The target is the sulfur relay protein TusB/DsrH from Acinetobacter, or possibly one domain of it: MSNSTLYMIQASYAATAQVLEQLSQLYSENDQVILMGDAILAIEHPFLKQLKEIYILENEAQLLPQPDIANLKIINYAEFAELCLGFNRCISLK

The starting binder is a nanobody (VHH) of 122 residues: QVQLVESGGGLVQPGGSLRLSCAASGFTFSEFLMTWVRQAPGKGPEWIADISKSGSINRDDSTKGRFTISRDNAKNTLYLQMTSLKPEDTALYYCLAFEIDDDGGGVGGMYRGPGTQVTVSS

In silico complex, binder last:
Amino acid sequence: MSNSTLYMIQASYAATAQVLEQLSQLYSENDQVILMGDAILAIEHPFLKQLKEIYILENEAQLLPQPDIANLKIINYAEFAELCLGFNRCISLK
Amino acid sequence: QVQLVESGGGLVQPGGSLRLSCAASGFTFSEFLMTWVRQAPGKGPEWIADISKSGSINRDDSTKGRFTISRDNAKNTLYLQMTSLKPEDTALYYCLAFEIDDDGGGVGGMYRGPGTQVTVSS
Repeated sequence: MSNSTLYMIQASYAATAQVLEQLSQLYSENDQVILMGDAILAIEHPFLKQLKEIYILENEAQLLPQPDIANLKIINYAEFAELCLGFNRCISLK
Repeated sequence: QVQLVESGGGLVQPGGSLRLSCAASGFTFSEFLMTWVRQAPGKGPEWIADISKSGSINRDDSTKGRFTISRDNAKNTLYLQMTSLKPEDTALYYCLAFEIDDDGGGVGGMYRGPGTQVTVSS
């Protein structure tokens, strides 16, 4: 059984690049990332583009800079609750 | 310290009923979205229902007629009333709490309990 973390990226837009650099030092193959709030505006960041998948909440989909983002999954709160249960821990990075 | 502790699980025959409770402490219970999720052996997590701070309920269609979510903010307790239980309802049932930003800015905090086992078997 692998350790796994769901990272919730909740930083301001201006702070998100630093948060993603910190995450690149913590991230492992069993981890997943969800972007929230203004962090969604940074979805084209190189670190995020290399991940197999990234998540956002559907009530925040209007923040997307473009509609066709290949590794993006848009989820509702029910799916988010299921996602959270699948990890050993969920950590907010602000 | 934040705590969520589920209780009320156990062994029940098909067609039986159980009431699950989730006792909360260490946070302002009334401000959180409260959620039940279950996980059966060998399967992924399955969301059941949630209830907002205003009392608005969303429920999964597959259990909608048999499972009822409720909350008692005075007791800091979330409930799941289960009736007409079937063997496929056998699972570990988890209580999750989400601090939802009303402006749609994401989740301020997330907590989950250790779960309570429900086993439906003759």

The site centres on the target helix that carries Tyr77, Phe80, Ala81, Cys84 and Leu85, a largely nonpolar surface. From the nanobody, Leu33 of CDR1 and Leu96, Phe98 and Ile100 of CDR3 lie against this helix, as do the framework residues Val37, Pro45, Trp47 and Tyr94. Further along CDR3, Val107 and Met110 reach target strand residues Met36 and Cys90, while framework Arg112 hydrogen-bonds to the target backbone at the end of the helix. Residues are numbered sequentially along each chain, without an antibody scheme. All structures and binding effects are computed rather than measured, and they may be mistaken.

Replacing threonine 35 of CDR1 with arginine is predicted to impair binding severely. Thr35 only grazes target Ala81, and with arginine the nanobody has no reliable placement on the target. A long, charged side chain probably cannot be accommodated so close to the nonpolar helix face. The starting sequence remains the working design.

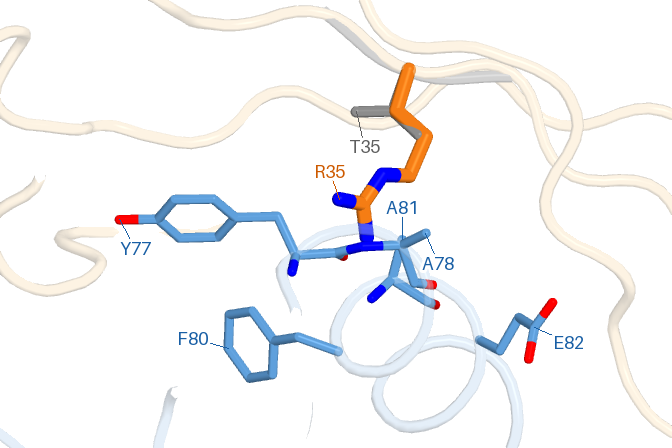
Threonine 35 (old side chain, gray) to arginine (new, orange), with the mutant laid onto the earlier pose and target Tyr77, Ala78, Phe80, Ala81 and Glu82 in blue. Each close-up shows one of several predicted models, with close polar atoms joined by dashes; the discussion ignores those that don't recur across predictions.

The CDR3 mutant phenylalanine 98 to threonine is far inferior by the score. In the working design the aromatic ring rests against target Phe80, Ala81 and Cys84, whereas the mutant yields no convincing complex. A small, partly polar side chain presumably leaves much of this hydrophobic patch uncovered.

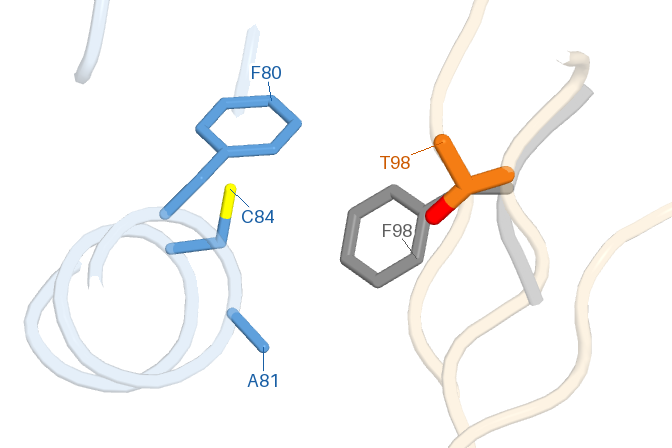
Phenylalanine 98 to threonine, beside target Phe80, Ala81 and Cys84.

Changing leucine 33 to valine in CDR1 is expected to reduce affinity. Leu33 packs against the ring of target Tyr77. Valine is also nonpolar but is shorter and may not reach the ring, although the mutant's pose is too uncertain to confirm this.

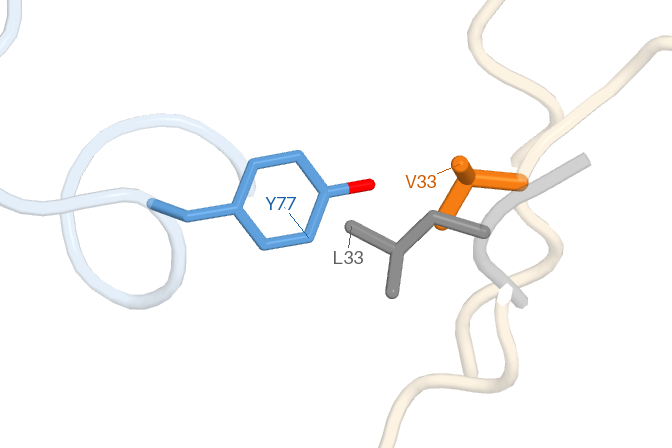
Leucine 33 to valine, next to target Tyr77.

With leucine 96 to aspartate, at the base of CDR3, the modelled interaction gets much weaker. Leu96 sits on target Ala81, and no dependable binding mode is found for the mutant. The likely cost is that of burying a carboxylate against a methyl group, which offers nothing to make up for the lost water.

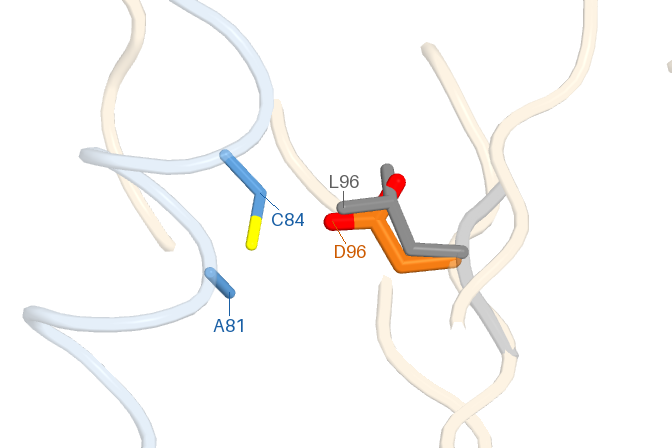
Leucine 96 to aspartate, with the mutant laid onto the earlier pose near target Ala81 and Cys84.

Glycine 109 to aspartate, also in CDR3, is predicted to improve binding. The glycine has no stable contact with the target, and the aspartate just brushes target Lys94. Nearby, binder Val107 gains packing against target Leu57, and binder Gly108 gains a backbone hydrogen bond to target Gln10, though binder Arg112 loses its bond to the backbone of target Leu85. Attraction to the lysine is possible, but the gain may instead come from a less flexible loop that positions its neighbours better. This mutant becomes the working design.

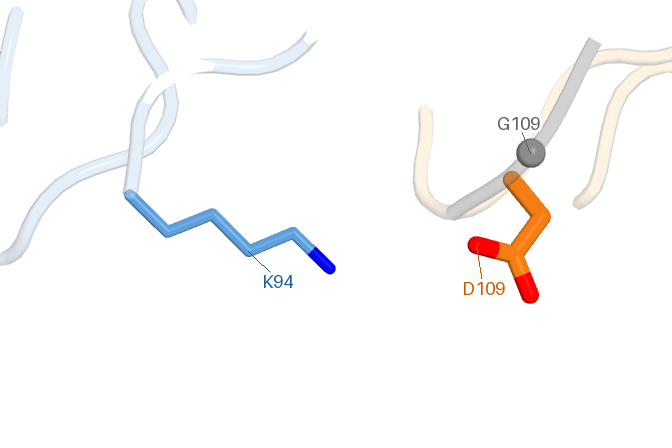
Glycine 109 to aspartate, with target Lys94.

On this new background, leucine 96 to threonine is predicted to be very harmful. The binder's leucine here contacts both Ala81 and Leu85 of the target, and the mutant cannot be placed with confidence. Since threonine is neutral, charge alone does not account for the losses at this position, which seems to need the bulk and nonpolar surface of leucine.

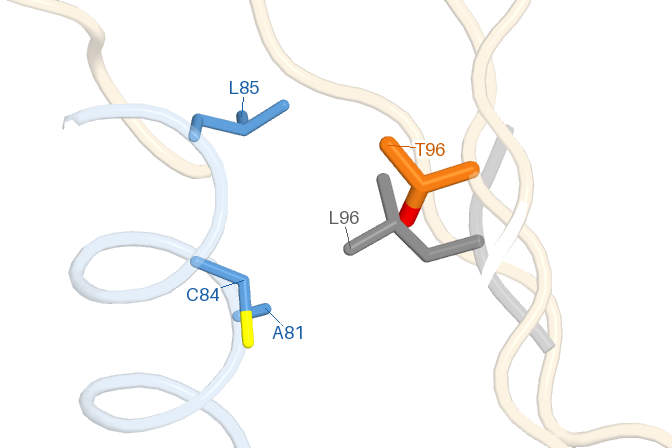
Leucine 96 to threonine, facing target Ala81, Cys84 and Leu85.

Phenylalanine 98 to isoleucine is expected to reduce affinity sharply. The binder's phenylalanine covers target Phe80 and Ala81, while isoleucine retains only Phe80. The recently gained contacts of binder Val107 with target Leu57 and binder Gly108 with target Gln10 also disappear. Binder Met110 now meets target Phe80, and Arg112 recovers its bond to target Leu85, but these do not compensate. Hydrophobicity alone appears insufficient, and the broad, flat ring probably matters.

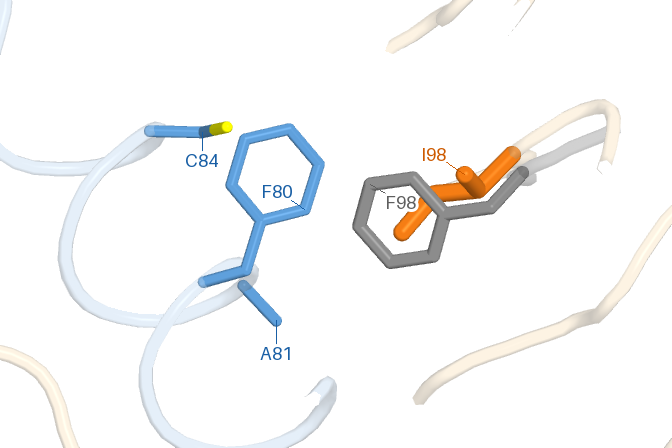
Phenylalanine 98 to isoleucine, beside target Phe80, Ala81 and Cys84.

The mutant aspartate 109 to alanine is superior to the working design by the score. The light contact with target Lys94 is lost, and alanine makes no lasting contact of its own, so the contacts do not explain the gain. Attraction to the lysine is evidently dispensable. Both replacements restrict the CDR3 backbone more than glycine does, and alanine may do so without the cost of holding a charge near the interface. Ala109 is carried forward.

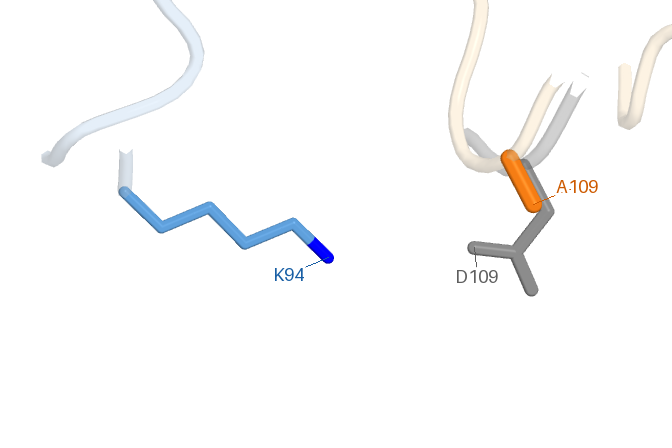
Aspartate 109 to alanine, with target Lys94.

Phenylalanine 98 to proline is predicted to impair binding greatly. The binder gives up the ring that lies across target Phe80, Ala81 and Cys84, and no trustworthy pose remains. Proline also lacks a backbone NH and may distort the start of CDR3, although the other replacements here suggest that losing the ring is damaging enough.

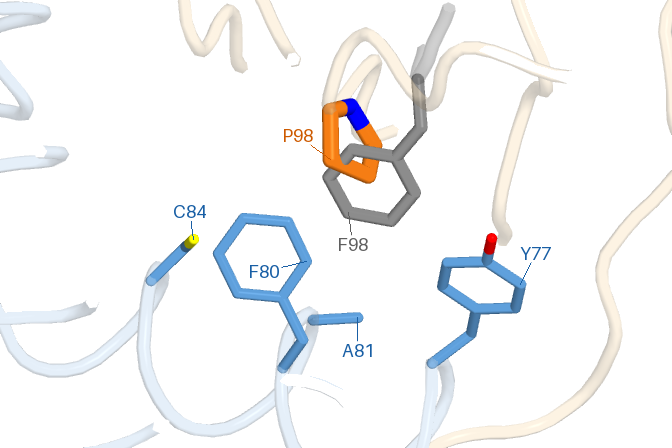
Phenylalanine 98 to proline, with target Tyr77, Phe80, Ala81 and Cys84.

In the middle of CDR3, glycine 104 to threonine is expected to enhance affinity. The glycine skims target Asn59 and Glu60, and threonine keeps these marginal contacts while adding another with target Gln62. A small hydroxyl-bearing side chain plausibly suits this polar edge of the site and may steady the loop, but such light contacts leave the cause uncertain. The working design now carries Thr104 and Ala109.

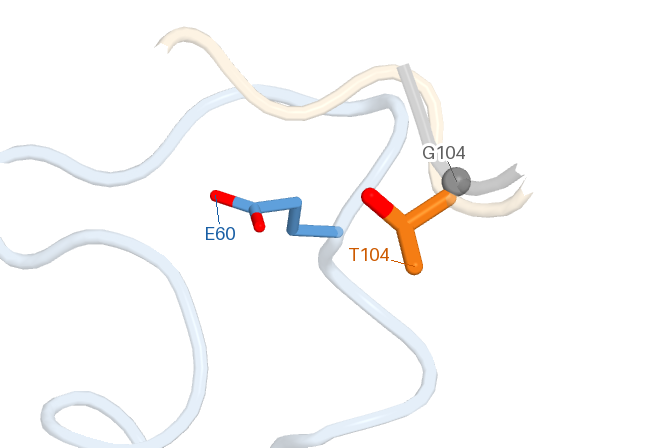
Glycine 104 to threonine, near target Glu60.

At the adjacent binder position, glycine 105 to proline makes the modelled interaction far weaker. Gly105 forms a backbone hydrogen bond to target Tyr77, which proline exchanges for packing against target Glu60. Although binder Phe98 gains contact with target Cys84, binder Val107, Gly108 and Met110 lose their links to target Leu57, Gln10 and Met8, respectively. The rigid ring seems to force a different shape on this whole stretch of CDR3.

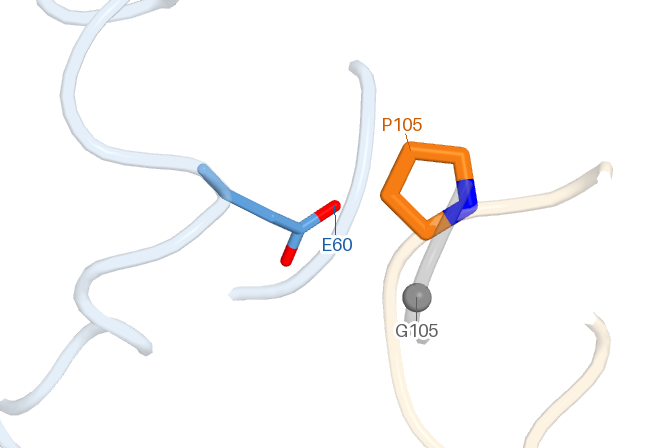
Glycine 105 to proline, with the old binder laid onto the new pose beside target Glu60.

Isoleucine 100 to tryptophan in CDR3 is far inferior by the score. Ile100 leans on target Tyr77, whereas tryptophan finds no consistent contact with the target. Binder Thr35, Asp50 and Phe98 engage the tyrosine instead, while binder Gly105 loses its hydrogen bond to it and Val107 parts from target Leu57. The indole is probably too large for the space, so that the interface rearranges.

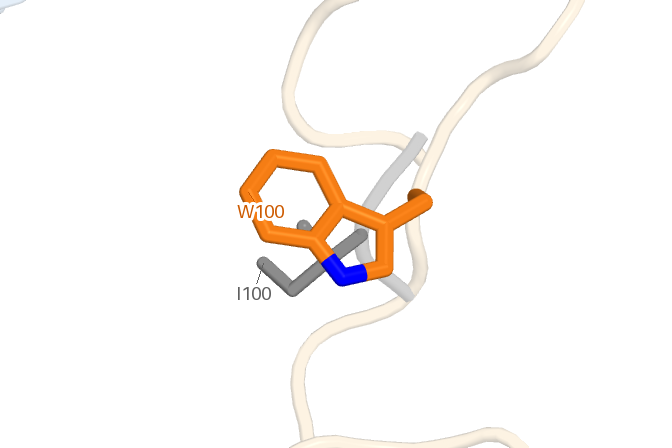
Isoleucine 100 to tryptophan, with the old binder laid onto the new pose and no target residue close enough to be drawn.

The CDR3 replacement glycine 106 to isoleucine is predicted to be harmful. Gly106 lies just within reach of target Leu57, Glu60 and Tyr77. Isoleucine packs against target Gly37 and Glu60, and binder Gly105 gains a backbone hydrogen bond to target Asn59. These additions do not explain the loss, which may reflect crowding or backbone strain once a side chain is present.

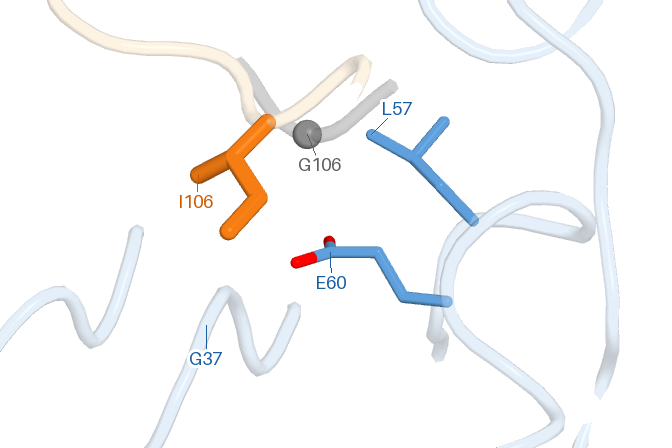
Glycine 106 to isoleucine, among target Gly37, Leu57 and Glu60.

Glycine 108 to tyrosine, in the same loop, is expected to reduce affinity. The glycine's backbone hydrogen bond to target Gln10 gives way to glancing contacts with target Gln10 and Lys94. The large ring apparently finds no surface to settle on and may push the backbone away from its partner.

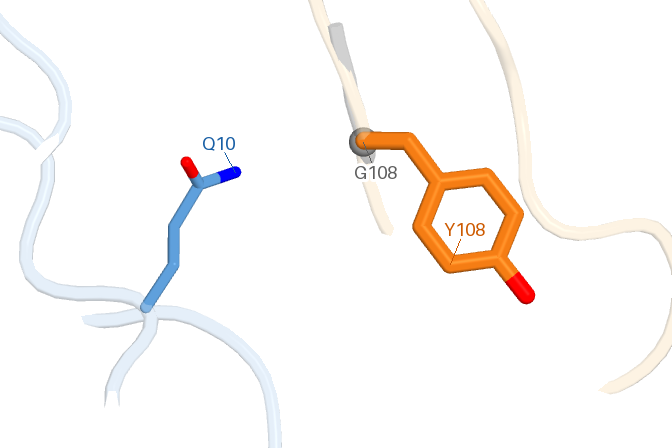
Glycine 108 to tyrosine, next to target Gln10.

Leucine 33 to phenylalanine in CDR1 is predicted to be harmless, though it brings no gain. Phenylalanine packs against target Tyr77 as leucine does, while binder Leu96 loses its contact with target Ala81. Taken with the valine mutant, this suggests that position 33 needs enough nonpolar reach to meet the tyrosine, whether aliphatic or aromatic. The working design keeps leucine.

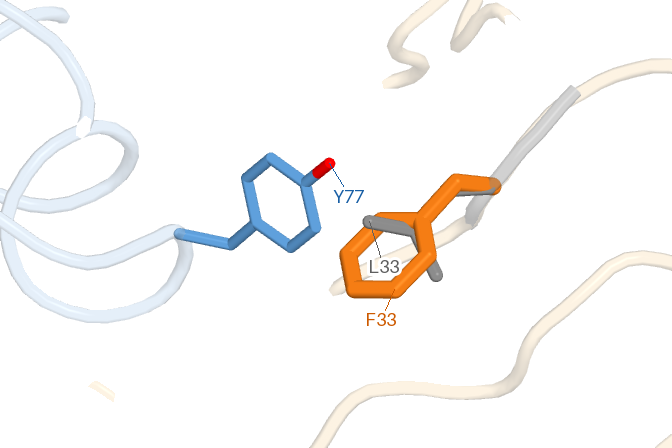
Leucine 33 to phenylalanine, next to target Tyr77.

With isoleucine 100 to leucine, the modelled interaction is essentially unchanged. Both binder side chains rest on target Tyr77. The two isomers share size and hydrophobicity, so the position seems to accept different branching much more readily than the bulk of tryptophan. Isoleucine is retained.

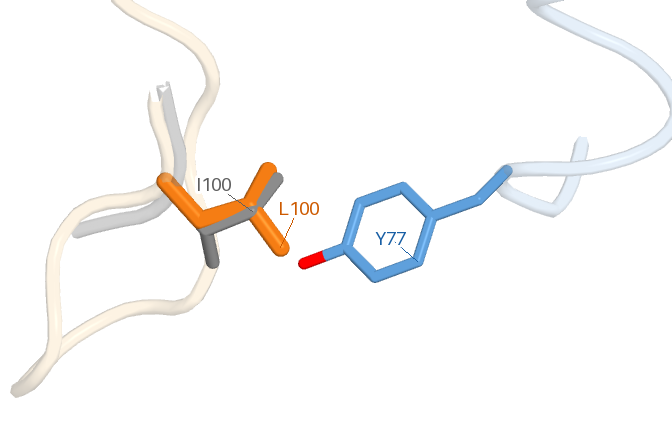
Isoleucine 100 to leucine, against target Tyr77.

Threonine 35 to isoleucine is about level with the working design by the score. The faint contact with target Ala81 becomes full packing, binder Leu96 adds target Leu85, and binder Phe98 adds target Tyr77 and Cys84. The extra contacts bring no clear predicted benefit, and the replacement is not adopted. This CDR1 position appears to have room for a compact branched residue, though not for arginine.

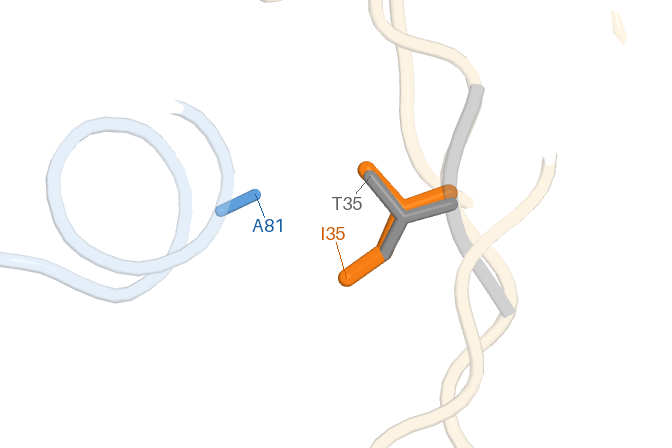
Threonine 35 to isoleucine, facing target Ala81.

Glycine 106 to asparagine is predicted to impair binding. Light contacts with target Leu57, Glu60 and Tyr77 become equally light ones with target Gly37, Asn59 and Glu60, and binder Gly105 again gains a backbone hydrogen bond to target Asn59. A polar and a nonpolar side chain both fare worse here, which points to a need for the small size or backbone freedom of glycine.

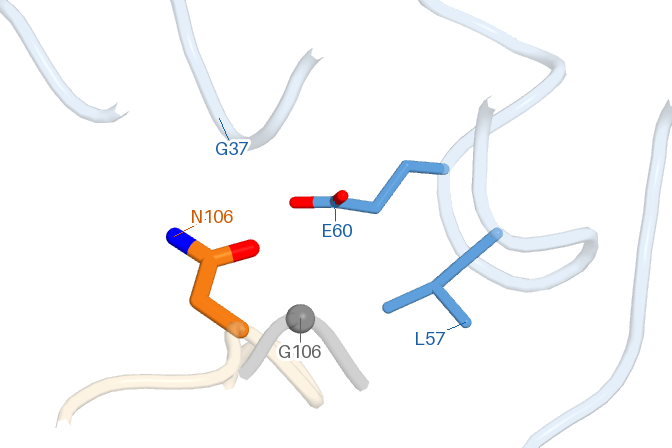
Glycine 106 to asparagine, among target Gly37, Leu57 and Glu60.

The best design overall combines glycine 104 to threonine with glycine 109 to alanine. It is far superior to the starting nanobody by the score, and its interface is predicted with confidence. Its sequence is: QVQLVESGGGLVQPGGSLRLSCAASGFTFSEFLMTWVRQAPGKGPEWIADISKSGSINRDDSTKGRFTISRDNAKNTLYLQMTSLKPEDTALYYCLAFEIDDDTGGVGAMYRGPGTQVTVSS

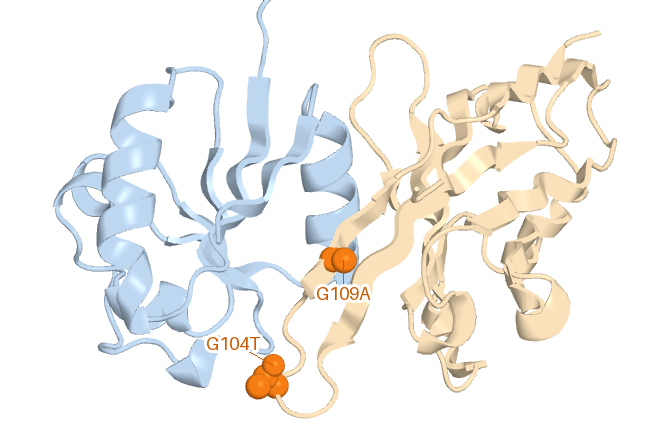
The whole final complex, with the target in pale blue, the binder in pale orange, and the side chains that differ from the start, Thr104 and Ala109, as orange spheres.

Against this target, the predictions favor a binder that covers the helix from Tyr77 to Leu85 with closely fitted nonpolar side chains. On the nanobody these are phenylalanine at 98 and leucine at 96, together with leucine or phenylalanine at 33 and isoleucine or leucine at 100 against target Tyr77. Position 35 accepts threonine or isoleucine. The framework contacts from Val37, Pro45, Trp47, Tyr94 and Arg112, and those from Val107 and Met110 in CDR3, complete the modelled interface, although no mutant tests them.

Within the glycine-rich stretch of CDR3, the predictions favor threonine at 104 and alanine at 109, where direct contact is slight or absent. They favor keeping glycine at 106, and at 105 and 108, whose backbones hydrogen-bond to target Tyr77 and Gln10. The replacements they disfavor are small polar or charged residues at 96, loss of the ring at 98, a shorter side chain at 33, arginine at 35, proline at 105, and large aromatic residues at 100 or 108.